Designing a minibinder against a DUF2892 domain-containing protein from Eubacteriales

Target sequence: MRFCLPATSIKVWLNTDQEVNDVVFETIISNIRYYAKKSRDEIIQRQLILDEEWDIDRVIETGTGAIVILGALLTWLTKNKSWALLSGIGGAFLLKHALYGWSPLLSCIRGEGVRTQTEIMAEKTLLEVLKEDPDYLTEDRIRDIVLSII

Starting binder: GLQRHIRIHKEQREKVAEVVDDPELAQQFIDEVREEAKEEGIDDDELDYMIDAAEERLKKGDEAKLYWVLGKAKTRLIMLQ

All structures and binding outcomes here are computed predictions, and none has been measured in an experiment.

Problem. Does predicted binding survive Y49→Q/R57→L in the starting binder?

Solution. It weakens, so the start remains the parent, the best design so far. In helix 3, Y49 lies against target P6, I10, K11 and L14, whereas glutamine shifts toward target L5 and A7. L57 still touches target L14 but cannot hydrogen-bond to its backbone. Either loss could matter.

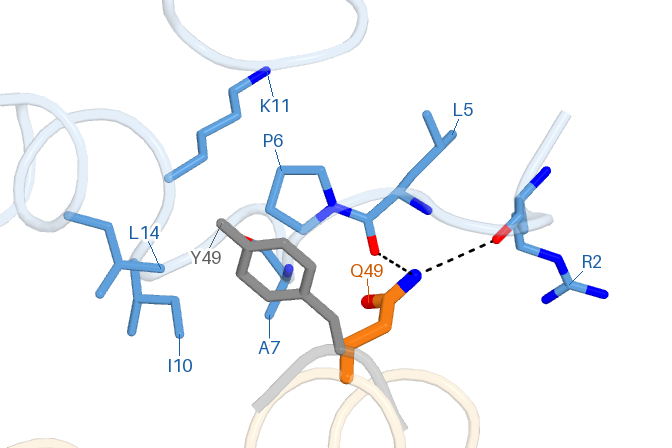
Y49→Q near target P6, I10 and L14, with the old side chain gray, the new one orange and target residues blue. Each close-up shows one of several predicted models, with close polar atoms joined by dashes; the text follows the consensus of the predictions, so the two can differ.

Problem. Is complex formation favoured or disfavoured by K65→R/K72→L?

Solution. It is predicted to be strongly disfavoured, with no reliable placement of the binder. The parent's helix 4 lysines hydrogen-bond to the target backbone, K65 at T16 and K72 at S148. Leucine cannot do this, and arginine may fit differently.

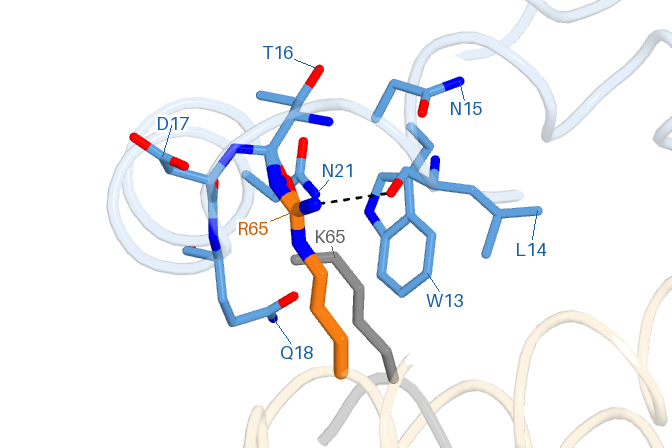
K65→R near target W13, L14 and T16.

Problem. Would the R13→S/D45→S variant bind less well than the parent?

Solution. No, it is expected to bind about as well, and the parent stays. Shortening R13 in helix 1 removes a salt bridge to target D144, while S45 in helix 3 gains a hydrogen bond to the backbone of target C4. These may offset each other.

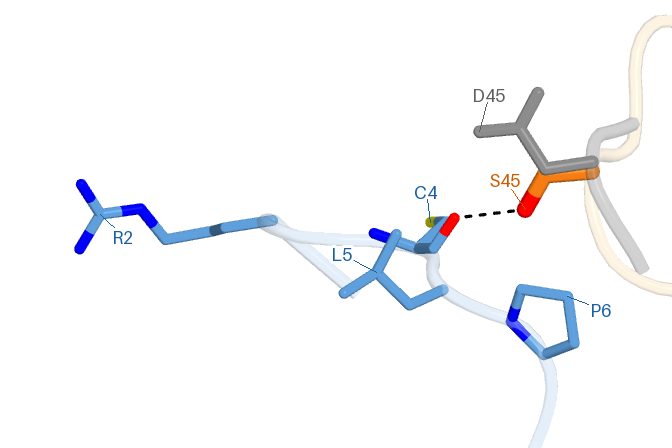
D45→S near target C4 and P6.

Problem. With I6→V/L25→A, is binding tightened or loosened?

Solution. Tightened, by the prediction, making this the new parent. The smaller V6 in helix 1 keeps isoleucine's contacts with target D144, I145 and S148, and position 25 in helix 2 has no lasting target contact either way. The contacts do not clearly explain the gain.

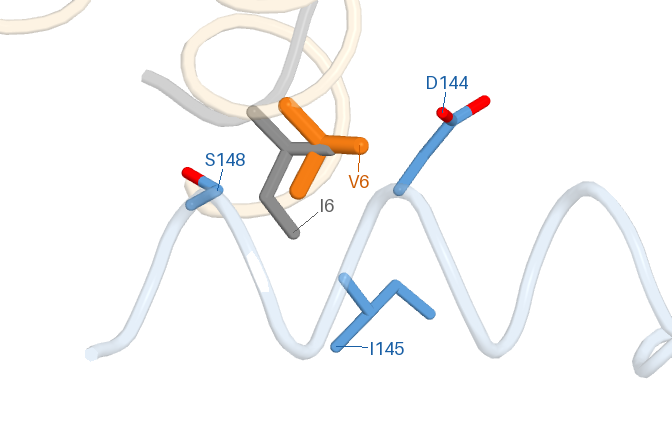
I6→V near target D144, I145 and S148.

Problem. Does binding survive D45→M/K65→V intact?

Solution. No, it weakens in the model. M45 adds packing against target C4, L5 and P6. However, V65 touches only target Q18, giving up lysine's packing on target W13 and L14 and its backbone hydrogen bonds. That long reach probably matters more.

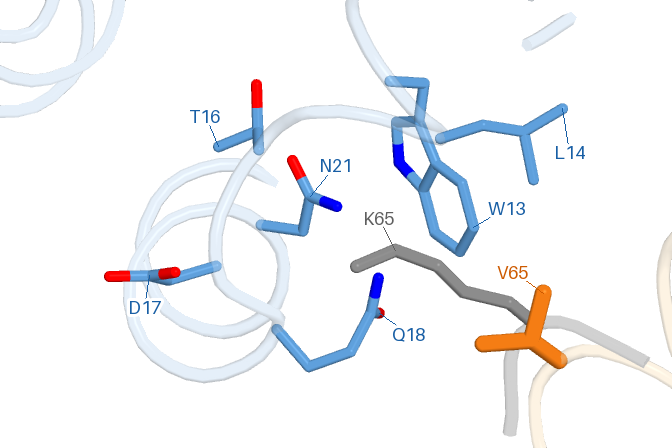
K65→V near target W13, L14 and Q18.

Problem. Is complex formation favoured or disfavoured by A64→K/K72→H?

Solution. Favoured, as computed, and both substitutions carry forward. K64 in helix 4 keeps contact with target Q18 and adds a salt bridge to the acidic target D22. H72 rests against target S148 and hydrogen-bonds to the backbone of target L147 instead of S148. Either or both may help.

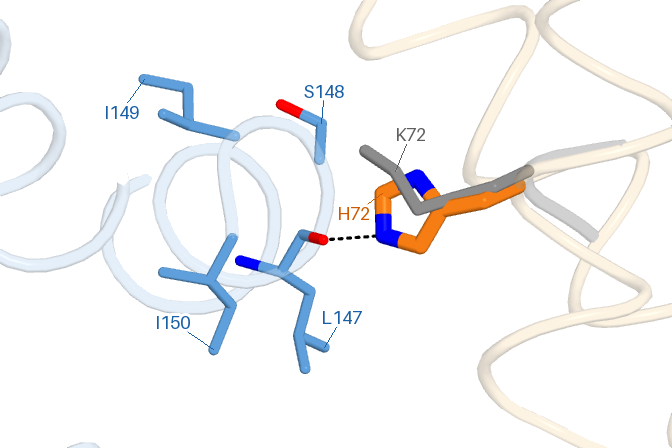
K72→H near target L147 and S148.

Problem. Would the L2→A/K64→G variant bind less well than the parent?

Solution. Yes, far less well by prediction. Glycine loses the contacts with target Q18 and D22 and may destabilize helix 4. In helix 1, L2 only grazes target T125 and V129, but A2 meets target F3 and L5, suggesting that the binder has shifted.

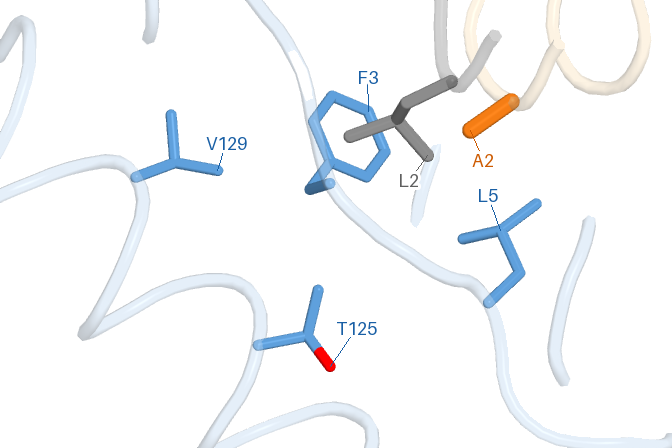
L2→A with target F3, L5, T125 and V129.

Problem. With A53→Y/H72→D, is binding tightened or loosened?

Solution. Greatly loosened in the model, which finds no convincing complex. Tyrosine may crowd the spot where A53 in helix 3 brushes target L14. Aspartate replaces histidine's ring with a negative charge, probably a poor partner for backbone carbonyls around target L147.

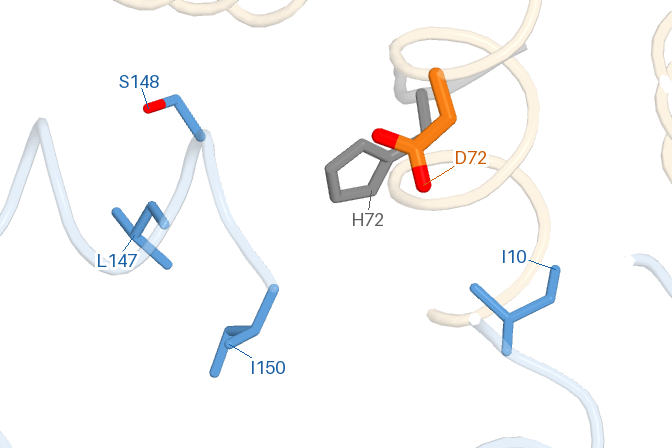
H72→D near target L147, S148 and I150.

Problem. Does binding survive V6→Q/D43→V intact?

Solution. No, predicted binding weakens greatly. The polar Q6 leaves target D144 and I145 for S148 and I149, while loop position 43 makes no steady target contact. Since isoleucine and valine both sit against target I145, position 6 seems to prefer a nonpolar side chain.

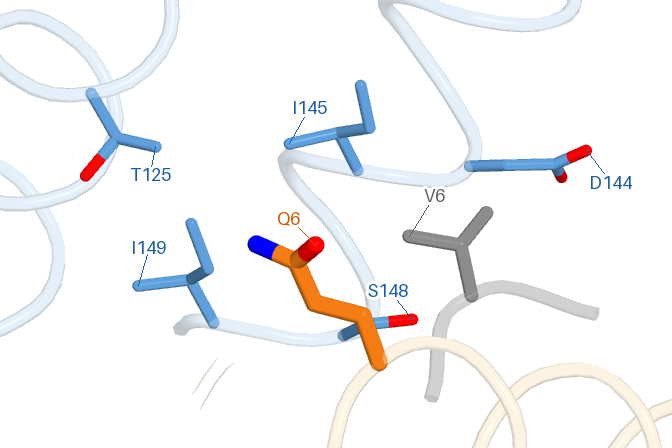
V6→Q near target D144, I145 and S148.

Problem. Is complex formation favoured or disfavoured by L2→F/K65→V?

Solution. Strongly disfavoured in the prediction, which leaves the binder's position uncertain. Both designs with V65 do worse, pointing to lysine's packing on target W13 and L14 and its hydrogen bonds, though F2 may share the blame.

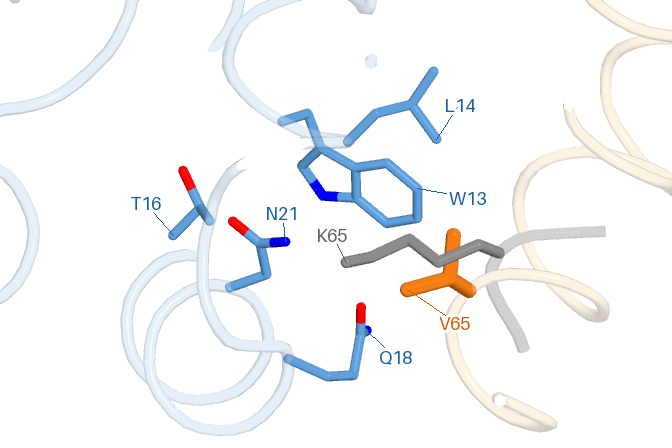
K65→V near target W13, L14 and T16.

Problem. Would the A54→S/W68→H variant bind less well than the parent?

Solution. No, it is predicted to bind better and becomes the parent. H68 in helix 4 gives up tryptophan's contacts with target I10 and L14, keeps target W13 and I150, and hydrogen-bonds to the I150 backbone. A smaller polar ring may suit this end of the target chain. S54 in helix 3 makes no lasting target contact but could contribute indirectly.

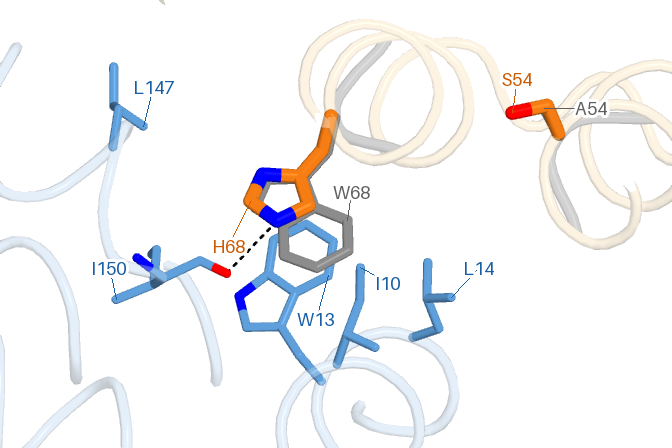
W68→H/A54→S with target W13, L14 and I150.

Problem. With Q3→F/R57→H, is binding tightened or loosened?

Solution. Seemingly neither in the model, so the parent stays. F3 in helix 1 lies against target Y136, as glutamine does. H57 keeps touching target L14 without arginine's backbone hydrogen bond, which suggests that bond is dispensable.

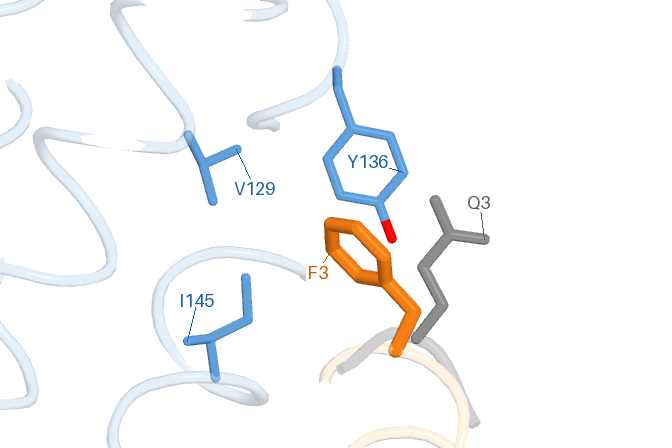
Q3→F near target Y136.

Problem. Does binding survive L2→W/K10→P intact?

Solution. No, it is predicted to weaken greatly, and no dependable complex emerges. Proline removes K10's salt bridge to target D144 and probably disrupts helix 1. The effect of the bulky W2 cannot be separated from this.

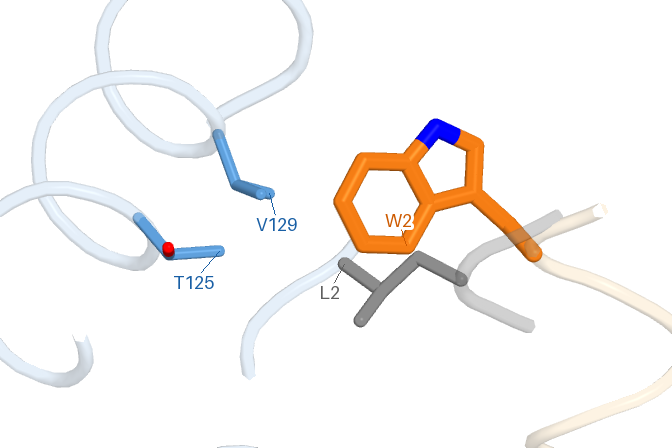
L2→W near target T125 and V129, with the variant overlaid on the parent's pose.

Problem. Is complex formation favoured or disfavoured by L2→M/Y49→I?

Solution. Strongly disfavoured, as computed, with no settled binding position. M2 is a mild change at the interface's edge, so suspicion falls on I49. Although hydrophobic, isoleucine may not span target P6, I10, K11 and L14 as tyrosine's ring does.

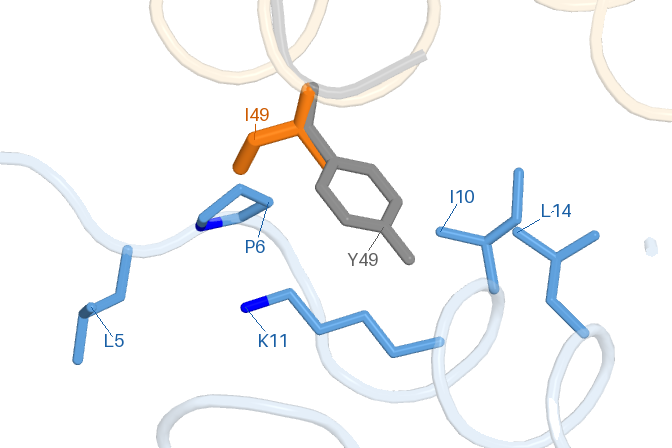
Y49→I near target P6, I10 and L14, with the variant overlaid on the parent's pose.

Problem. Would the R57→Q/G71→S variant bind less well than the parent?

Solution. No, predicted binding is about the same, and the parent is kept. Like histidine, Q57 stays against target L14 without the hydrogen bond. Position 71 in helix 4 has no steady target contact before or after.

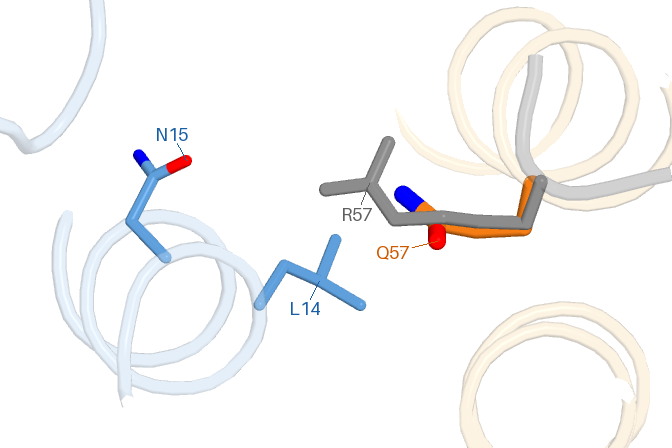
R57→Q near target L14 and N15.

Problem. With H5→I/Y49→D, is binding tightened or loosened?

Solution. Greatly loosened, by the prediction, and the binder cannot be placed reliably. I5 in helix 1 cannot make histidine's hydrogen bond to the backbone of target S148. D49 puts a short, charged group at a largely hydrophobic patch around target I10 and L14. Both changes could be costly.

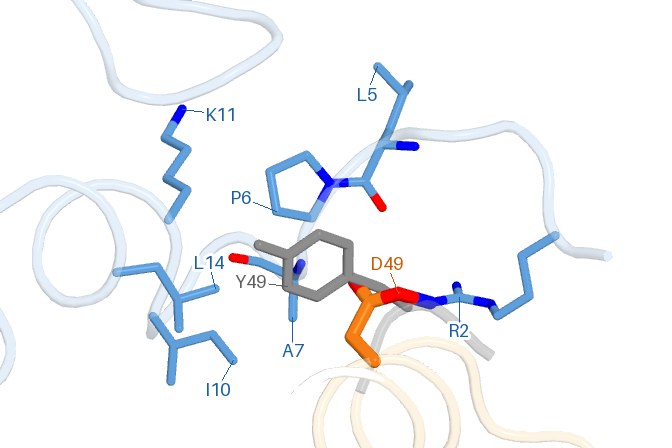
Y49→D near target P6, I10, K11 and L14.

Problem. Does binding survive K64→A/H68→F intact?

Solution. No, modelled binding weakens greatly, with no trustworthy complex. A64 forfeits the salt bridge to target D22, and phenylalanine's ring cannot hydrogen-bond to target I150. Earlier parents dock with A64, so F68 or the combination may be responsible.

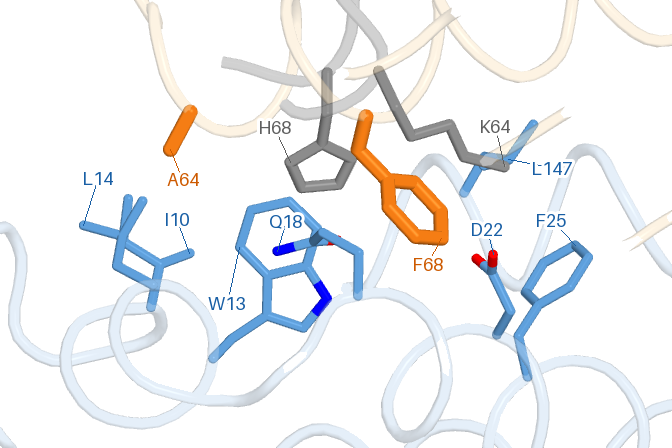
H68→F/K64→A near target W13, Q18 and D22.

Problem. Is complex formation favoured or disfavoured by L2→Y/D45→I?

Solution. Neither; the prediction is about the same, and the parent stays. Y2 meets target V129, and I45 extends aspartate's contact with target C4 to L5 and P6. Extra packing at these edges appears to add little.

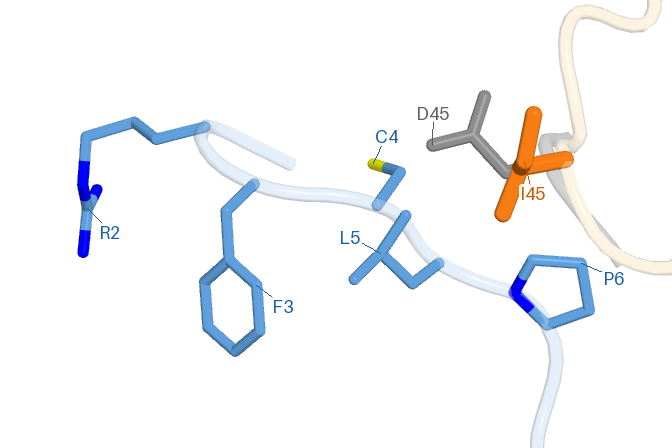
D45→I near target C4, L5 and P6.

The best design carries I6→V/L25→A/A54→S/A64→K/W68→H/K72→H. It is predicted to bind far better than the start, with a confidently modelled interface.

Final binder: GLQRHVRIHKEQREKVAEVVDDPEAAQQFIDEVREEAKEEGIDDDELDYMIDASEERLKKGDEKKLYHVLGHAKTRLIMLQ

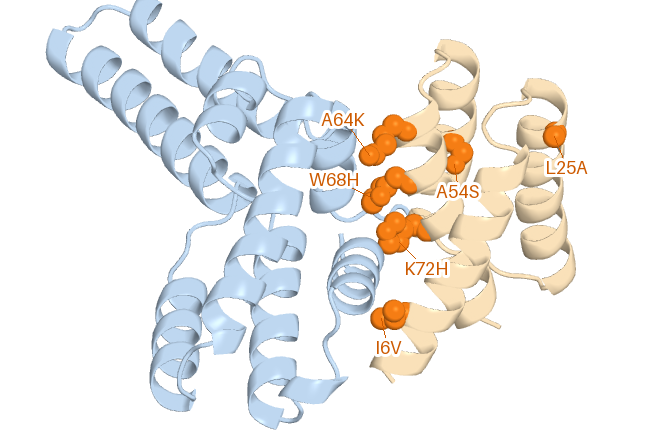
The final complex, with the target pale blue, the binder pale orange and side chains that differ from the start as orange spheres.

The predictions favour a binder that holds both ends of the target chain, although paired substitutions leave each residue's share uncertain. Near the target's N-terminus, they favour the broad ring of binder Y49 across target P6, I10, K11 and L14, the long reach of binder K65 over target W13 and L14 to the backbone, and a positive charge at binder position 64 facing target D22.

Near the target's C-terminus, they favour a compact nonpolar residue at binder position 6 against target I145, and binder K10 paired with target D144. Histidines at binder positions 5, 68 and 72 combine packing with hydrogen bonds to the backbone of target S148, I150 and L147, respectively.

Binder positions 3, 45 and 57 appear more tolerant. The predictions argue against replacing binder Y49 or K65, putting proline or glycine in the contact helices, placing an acid at binder position 72, or trading backbone hydrogen bonds at binder positions 5, 68 and 72 for purely hydrophobic side chains.